Edits to a minibinder against a bacterial sigma-24 subunit

A methionine near the C-terminus of the target offers a greasy side chain on a helix otherwise rich in charged and polar residues. The target is a bacterial ECF subfamily RNA polymerase sigma-24 subunit, possibly just one domain of it, and the binder is a helical design of 77 residues. Every structure and every change in binding described here is computed by a model, and none is measured.

Target sequence: MRFFKHSANTPEQFLLQLWQHNQGAISRTLLASEADPAARQDLKQDIFLALHQSAARIQAAEMPRAYLFRIVHNVTVDHIARASRQQWRSLEEEDQQHFVQDCPSTDVDEQQQSQQLMHAVRRLSPANRQVILLAMEDLDAPEIAEILQINQGTVRVRLNRAKTELLELMQNGR

Starting binder sequence: MSKRRRYRASIRRMNSGQLREYLRALIRRSDVDFDDDEIDSLVSNTSPNDIRAILLLLLALMSPEEAEKFIEFRRNP

Computed backbone of the complex, before any changes:
């Protein structure tokens, strides 16, 4: 239960609004990170939990959207590393009960997201995938550089390479 | 920011024919070495939602001013 103050600007309310405005981007990141629908739901819960734990910091950040994507990026990188080791992990049972009712929906937009584009994105190297996903979400090179902790020149080079590789993958239909 | 918002809004309003026309033009402008058959195949086989995402990607390599001019010029030649 949350004590309501007088504002729709509580950290939790701010996070839910930010999630809603970025649910397409979150859905694209989920599809790019995990092809299995059940595992994708688990990843979505992990992302929301991490965001919720940082809600006050996101609200206070100079660039809340960039900070949100930093957290999303970190969780997905951890997920991909764990999946490579055949390690699956369920959330704590208590937390799962709490979050089942509170997790915001992305279901309709996930059904409408392109499967062809995300299939190709999943075939990119992790580094190229990251810059592509961030560039698709209206983040500029300085913002992407801050999120990934690399310099802007590197962002531009990676983005150009990733774009070329993506278009070639989509053309070949693989 | 305001220019970025404008061209993204324009892309959102495009019909499928416009999306395909713009994607074709941007691929020809890019460094990717596709022949006409490859461009036609990509444009024909890609859904409108994917084309929007690709257009946003390709325009992100331009300045916001250049991107807005590219979108505006082709809409009102």
């Amino acid at each position: 239960m949350r004590f309501f103050k007088h504002s729709a600007n509580t950290p939790e309310q701010f996070l839910l609004q930010l999630w809603q405005h970025n649910q397409g981007a979150i859905s694209r990141t989920l599809l790019a990170s995990e092809a299995d629908p059940a595992a994708r739901q688990d990843l979505k819960q992990d992302i929301f939990l991490a965001l919720h734990q940082s809600a006050a910091r996101i609200q206070a950040a100079e660039m809340p959207r960039a900070y949100l994507f930093r957290i999303v990026h970190n969780v997905t990188v951890d997920h991909i590393a764990r999946a490579s080791r055949q390690q699956w992990r369920s959330l704590e049972e208590e937390d799962q009960q709490h979050f089942v009712q509170d997790c915001p929906s992305t279901d309709v937009d996930e059904q409408q997201q392109s499967q062809q584009l995300m299939h190709a994105v999943r075939r990119l190297s992790p580094a190229n995938r990251q810059v592509i996903l961030l560039a698709m979400e209206d983040l500029d090179a300085p913002e992407i550089a801050e999120i990934l902790q690399i310099n802007q020149g590197t962002v531009r080079v990676r983005l150009n390479r990733a774009k070329t590789e993506l278009l070639e993958l989509m053309q070949n239909g693989r | 920011m305001s220019k970025r918002r404008r061209y993204r809004a324009s892309i959102r309003r495009m019909n499928s024919g416009q999306l395909r026309e713009y994607l074709r033009a941007l691929i020809r402008r890019s460094d990717v070495d596709f022949d006409d058959d490859e461009i036609d195949s990509l444009v024909s086989n890609t859904s409108p939602n994917d084309i929007r995402a690709i257009l946003l990607l390709l325009l992100a390599l331009m300045s916001p001013e250049e991107a807005e001019k590219f979108i505006e010029f082709r809409r009102n030649p």

That methionine is target M170, and in the starting complex it lies against binder L42 and I54. The binder's fourth helix also sets L57, L58 and L61 against target I132, A135, M136, L159 and K163, and hydrogen bonds to target S114 through D50. A binder loop lays V32 and F34 along the target's C-terminal helix, while R4 and R8 in the first helix form salt bridges with target D138. Each mutant below carries a single binder edit and is compared with the running best, initially the starting design.

N49→E changes a residue in helix 4 that only grazes target Q112. The mutant comes out behind in the prediction. The glutamate brushes target Q113 instead, so it brings a charge without gaining a partner, though such faint contacts do little to explain the loss.

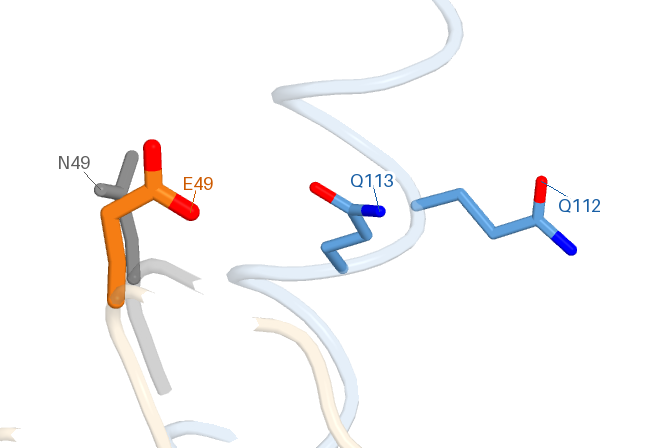
N49→E near target Q112 and Q113, with the old side chain gray, the new one orange and the target's residues blue. Throughout, dashed lines are the polar contacts of just the one model drawn; a bond that most other predictions lack is treated as absent in the text.

I54→V shortens the helix 4 residue that rests against target M170. Predicted affinity is far lower, and the model cannot place the binder with confidence. Valine has just one carbon fewer, which suggests that this position needs enough reach to meet the target's hydrophobic surface.

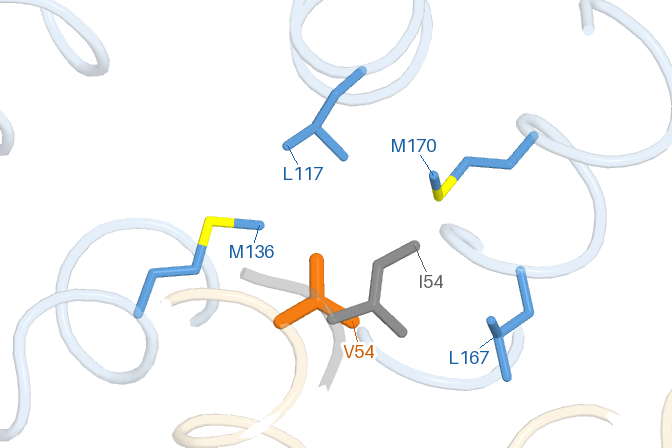
I54→V among target L117, M136, L167 and M170.

A60→V enlarges a residue further along helix 4, where alanine just reaches target A135. The calculation rates the two about equally, and the alanine stays. Valine makes the same marginal contact, so its extra carbons apparently find little to cover. Elsewhere, binder R4 loses its salt bridge to target D138 and sits near the like charge of target R28, while binder S2 gains a hydrogen bond to D138.

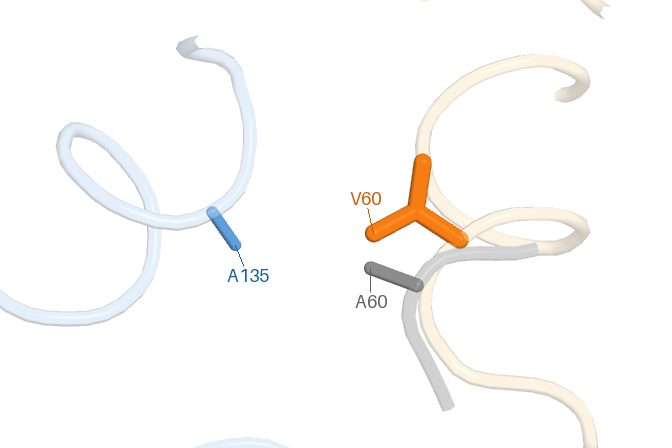
A60→V beside target A135.

V32→K puts a long, charged side chain in the loop, where valine nestles against target T164 and L167. This mutant is expected to be a much weaker binder. No reliable arrangement of the complex emerges. A likely reason is that lysine fits poorly in a spot suited to a compact nonpolar group, and it would also bring positive charge near target K163.

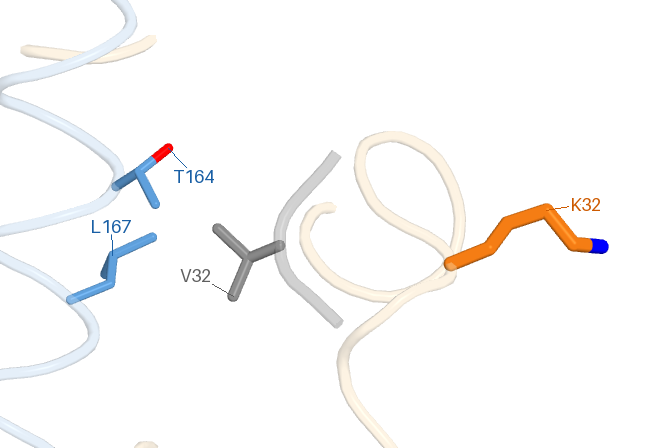
V32→K with target T164 and L167, the mutant laid onto the earlier design's pose.

S47→L replaces a serine just ahead of helix 4 that skims target Q116. The mutant ranks lower, and its placement on the target is uncertain. A serine at the start of a helix often caps it by hydrogen bonding to the backbone, which leucine cannot do, but the contacts do not establish that cause.

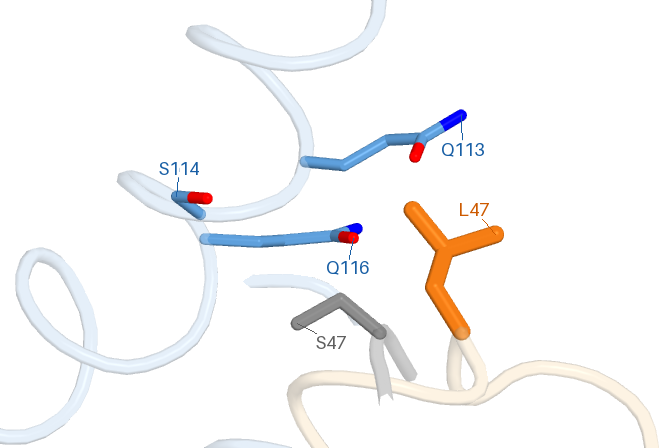
S47→L near target Q113, S114 and Q116.

I54→L keeps the size of the side chain facing target M170 and moves its branch one carbon outward. The calculation favors it, and it becomes the running best. Leucine holds on to M170 and adds target L167. Taken with the valine result, this suggests that the site rewards nonpolar bulk carried farther from the binder's backbone.

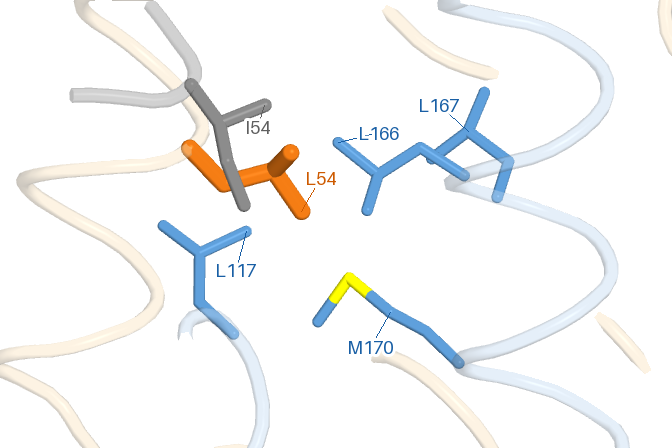
I54→L among target L117, L166, L167 and M170.

L57→I makes the opposite swap one helical turn later, where leucine covers target I132, A135 and M136. Predicted affinity is higher, so this edit joins L54 in the running best. Isoleucine retains all three partners and reaches target K163 as well. Binder R4 gains a hydrogen bond to the backbone of target D138 and a contact with D140, and binder R6 meets D138, while V32 and L54 lose touch with target L167. The gain may come from local fit, from the closer engagement of helix 1, or from both.

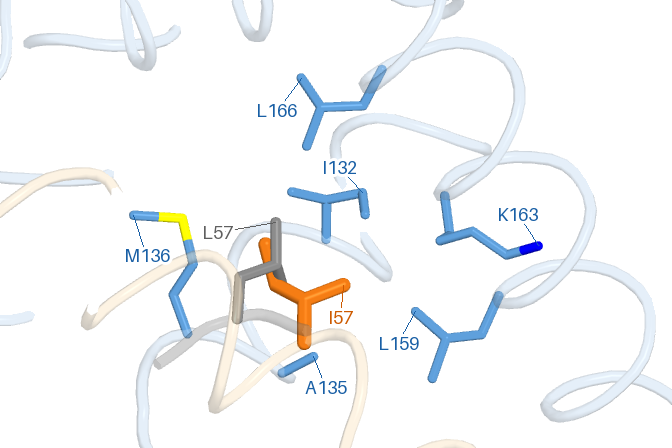
L57→I among target I132, A135, M136, L159, K163 and L166.

L42→F introduces an aromatic ring in helix 3, where leucine leans on target M170. The mutant is disfavored by the calculation. The ring touches more of the target, spanning L167, M170 and Q171, but binder R4 loses both its salt bridge and its backbone hydrogen bond to target D138, and R8 pairs with that aspartate instead. The added bulk may reseat the binder at the expense of helix 1.

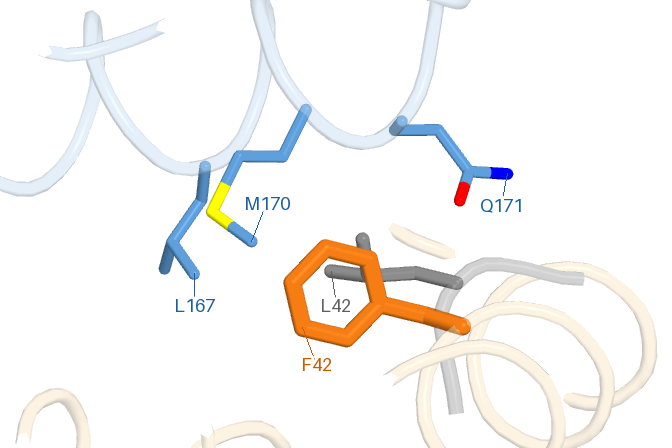
L42→F against target L167, M170 and Q171.

K3→R preserves the positive charge at a helix 1 position that has no lasting contact with the target. It ranks lower than the running best. Arginine finds no steady partner either, and the binder settles differently: S30, V32 and L42 gain contacts along the target's C-terminal helix, while R4 and R6 give up some around target D138 and D140. Any effect seems indirect, and the contacts leave its origin unclear.

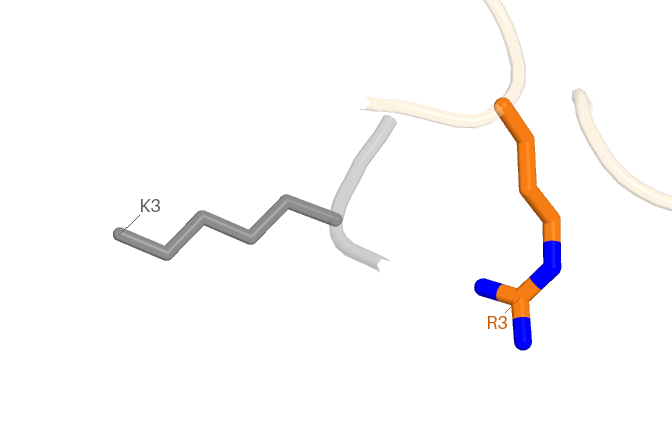
K3→R, with the old binder laid onto the new pose and no target residue close enough to draw.

L58→K alters the helix 4 leucine that lies against target K163. The mutant comes out far behind in the prediction, with no dependable binding geometry. Leucine can cover the hydrocarbon stem of the target's lysine, whereas a second lysine probably brings charge repulsion and weakens the helix's nonpolar face.

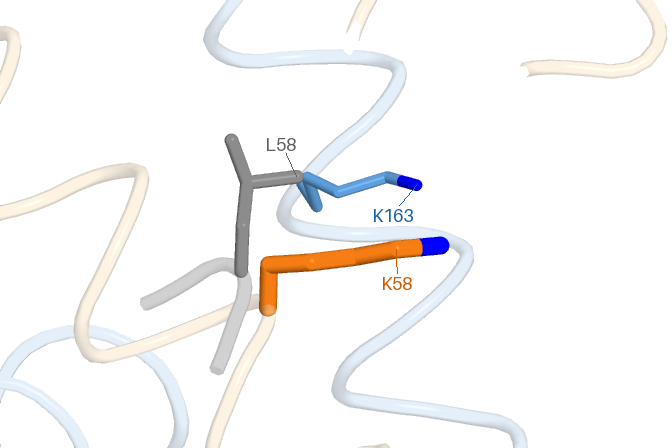
L58→K beside target K163.

V32→P edits the loop valine, which in the running best touches target K163 and T164. The calculation strongly disfavors it. Proline keeps no consistent contact with the target, and binder R6 and Y7 lose their links to target D138. Its ring restricts the backbone and may reshape the loop. Since both lysine and proline fare badly, this position seems to need a compact nonpolar side chain presented on a suitable backbone.

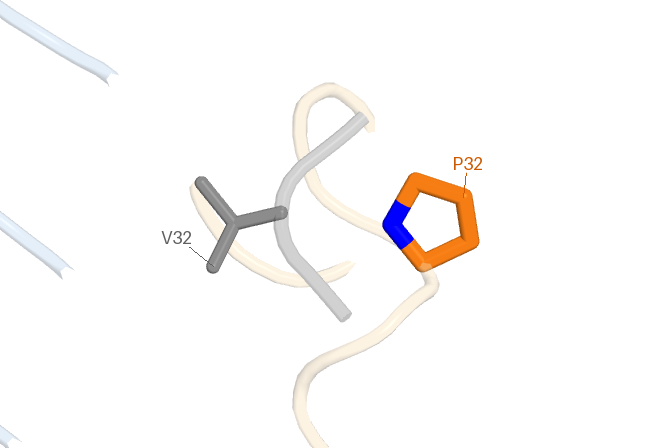
V32→P, with the old binder laid onto the new pose and no target residue within drawing range.

R4→A trims the helix 1 arginine that forms salt bridges with target D138 and D140, hydrogen bonds to the D138 backbone and touches L139. A much weaker binder is expected. Alanine retains only a simple contact with D138, and binder R6, Y7 and R8 also lose contacts with this acidic loop. New contacts from S30 and V32 do not make up the difference. The long, positive side chain probably anchors helix 1 to the loop.

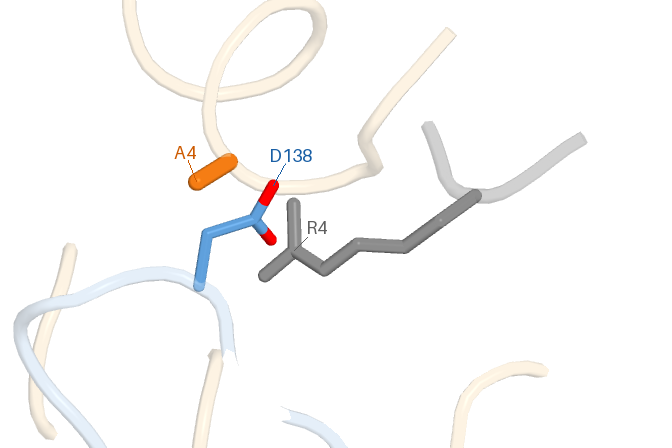
R4→A beside target D138, with the old binder laid onto the new pose.

N49→T changes the helix 4 asparagine, which has no persistent partner in the running best. Predicted affinity is lower. Threonine has no partner either, and binder R4 and Y7 lose hydrogen bonds to target D138, far from the edit. Neither replacement of N49 is favored, and in neither case do the local contacts show why.

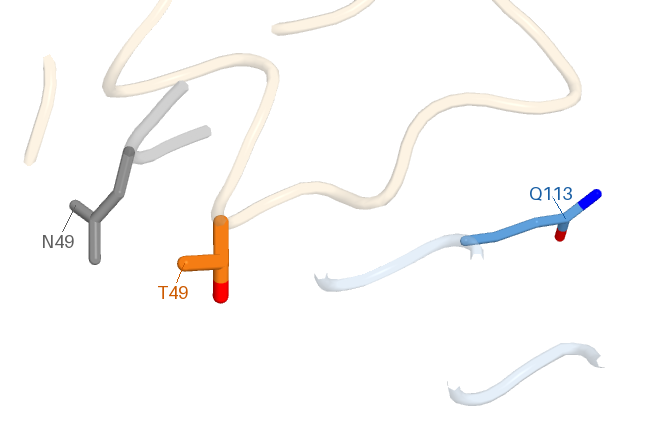
N49→T near target Q113.

F34→L removes the loop's aromatic ring, which spreads across target L167, E168 and Q171. The mutant comes out behind in the prediction. Leucine reaches only Q171, and some helix 1 contacts with the acidic loop disappear too. The smaller side chain probably cannot cover the same stretch of target helix.

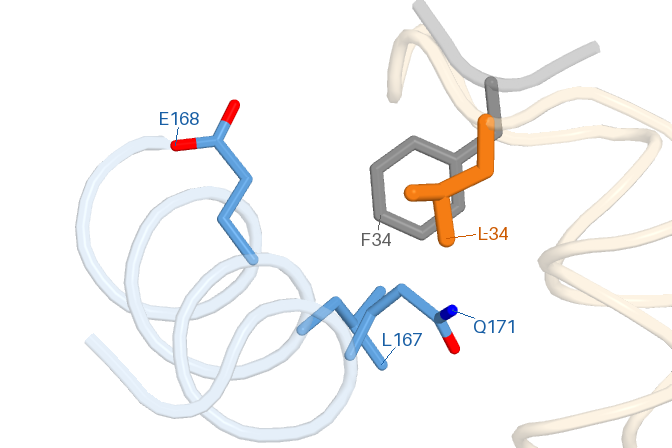
F34→L with target L167, E168 and Q171.

F34→Y adds a hydroxyl to that same ring over target L167, E168 and Q171. It ranks far lower. Tyrosine hydrogen bonds to the backbone of L167 and still touches Q171, but the nonpolar contacts with L167 and E168 are gone, as are binder R4's bonds to target D138. Accommodating the hydroxyl may displace the ring. Together with the leucine mutant, this points to a need for a broad, wholly nonpolar face.

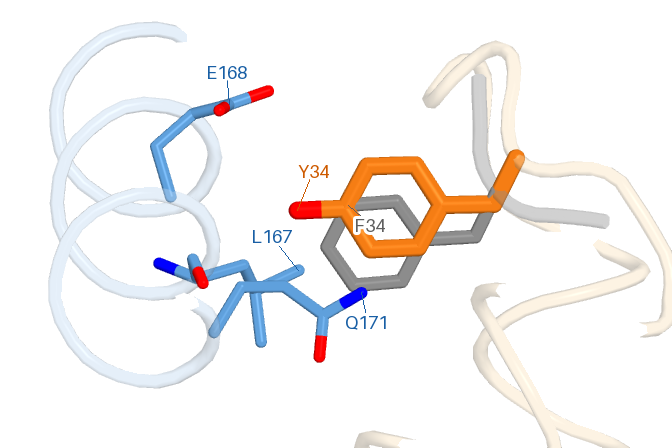
F34→Y with target L167, E168 and Q171.

A60→M puts a long, flexible side chain in helix 4, where alanine now sits at the fringe of target A135, L139 and L159. The mutant comes out ahead in the prediction and becomes the running best. Methionine settles against target M136, and the binder moves. Binder R4 gives up its bonds to target D138 and its contact with D140, forming a salt bridge with E137 and a hydrogen bond to the M136 backbone, despite lying near target R28. Methionine plausibly reaches a surface that the short valine could not, although the rearrangement may contribute too.

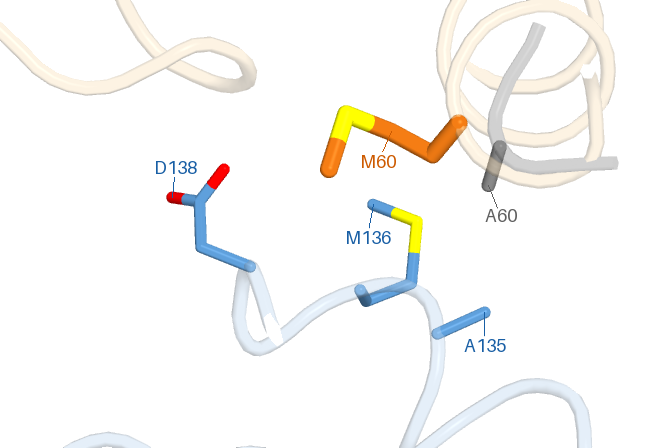
A60→M with target A135, M136 and D138, the old binder laid onto the new pose.

The best design overall carries I54→L/L57→I/A60→M. It is predicted to bind far more strongly than the starting design, and its interface is modelled with confidence.

Final binder sequence: MSKRRRYRASIRRMNSGQLREYLRALIRRSDVDFDDDEIDSLVSNTSPNDIRALLLILLMLMSPEEAEKFIEFRRNP

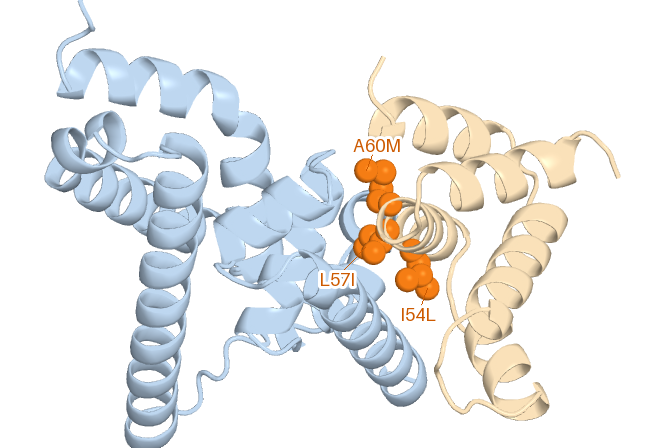
The whole final complex, with the target pale blue, the binder pale orange and the side chains that differ from the start shown as orange spheres.

The predictions favor a continuous nonpolar face on binder helix 4. Position 54 does best with leucine, which in the final model meets target L117, L166 and L167. Isoleucine at 57 lies against target L117, M136 and L166, and methionine at 60 adds to the cover over M136. Leucine at 58 suits the stem of target K163, with binder L61 alongside, although that position was never varied. Along the target's C-terminal helix, the calculation prefers valine at binder position 32, phenylalanine at 34 and leucine at 42, over M170. At the acidic loop around target E137 and D138, it favors arginine over alanine at binder position 4, even though the exact partner varies.

The predictions argue against lysine at 32 or 58, proline at 32, smaller side chains at 34 or 54, a hydroxyl on the ring at 34 and an aromatic ring at 42. They also favor leaving binder K3, S47 and N49 as they are, since the replacements tried rank lower despite how little those residues touched the target when they were edited.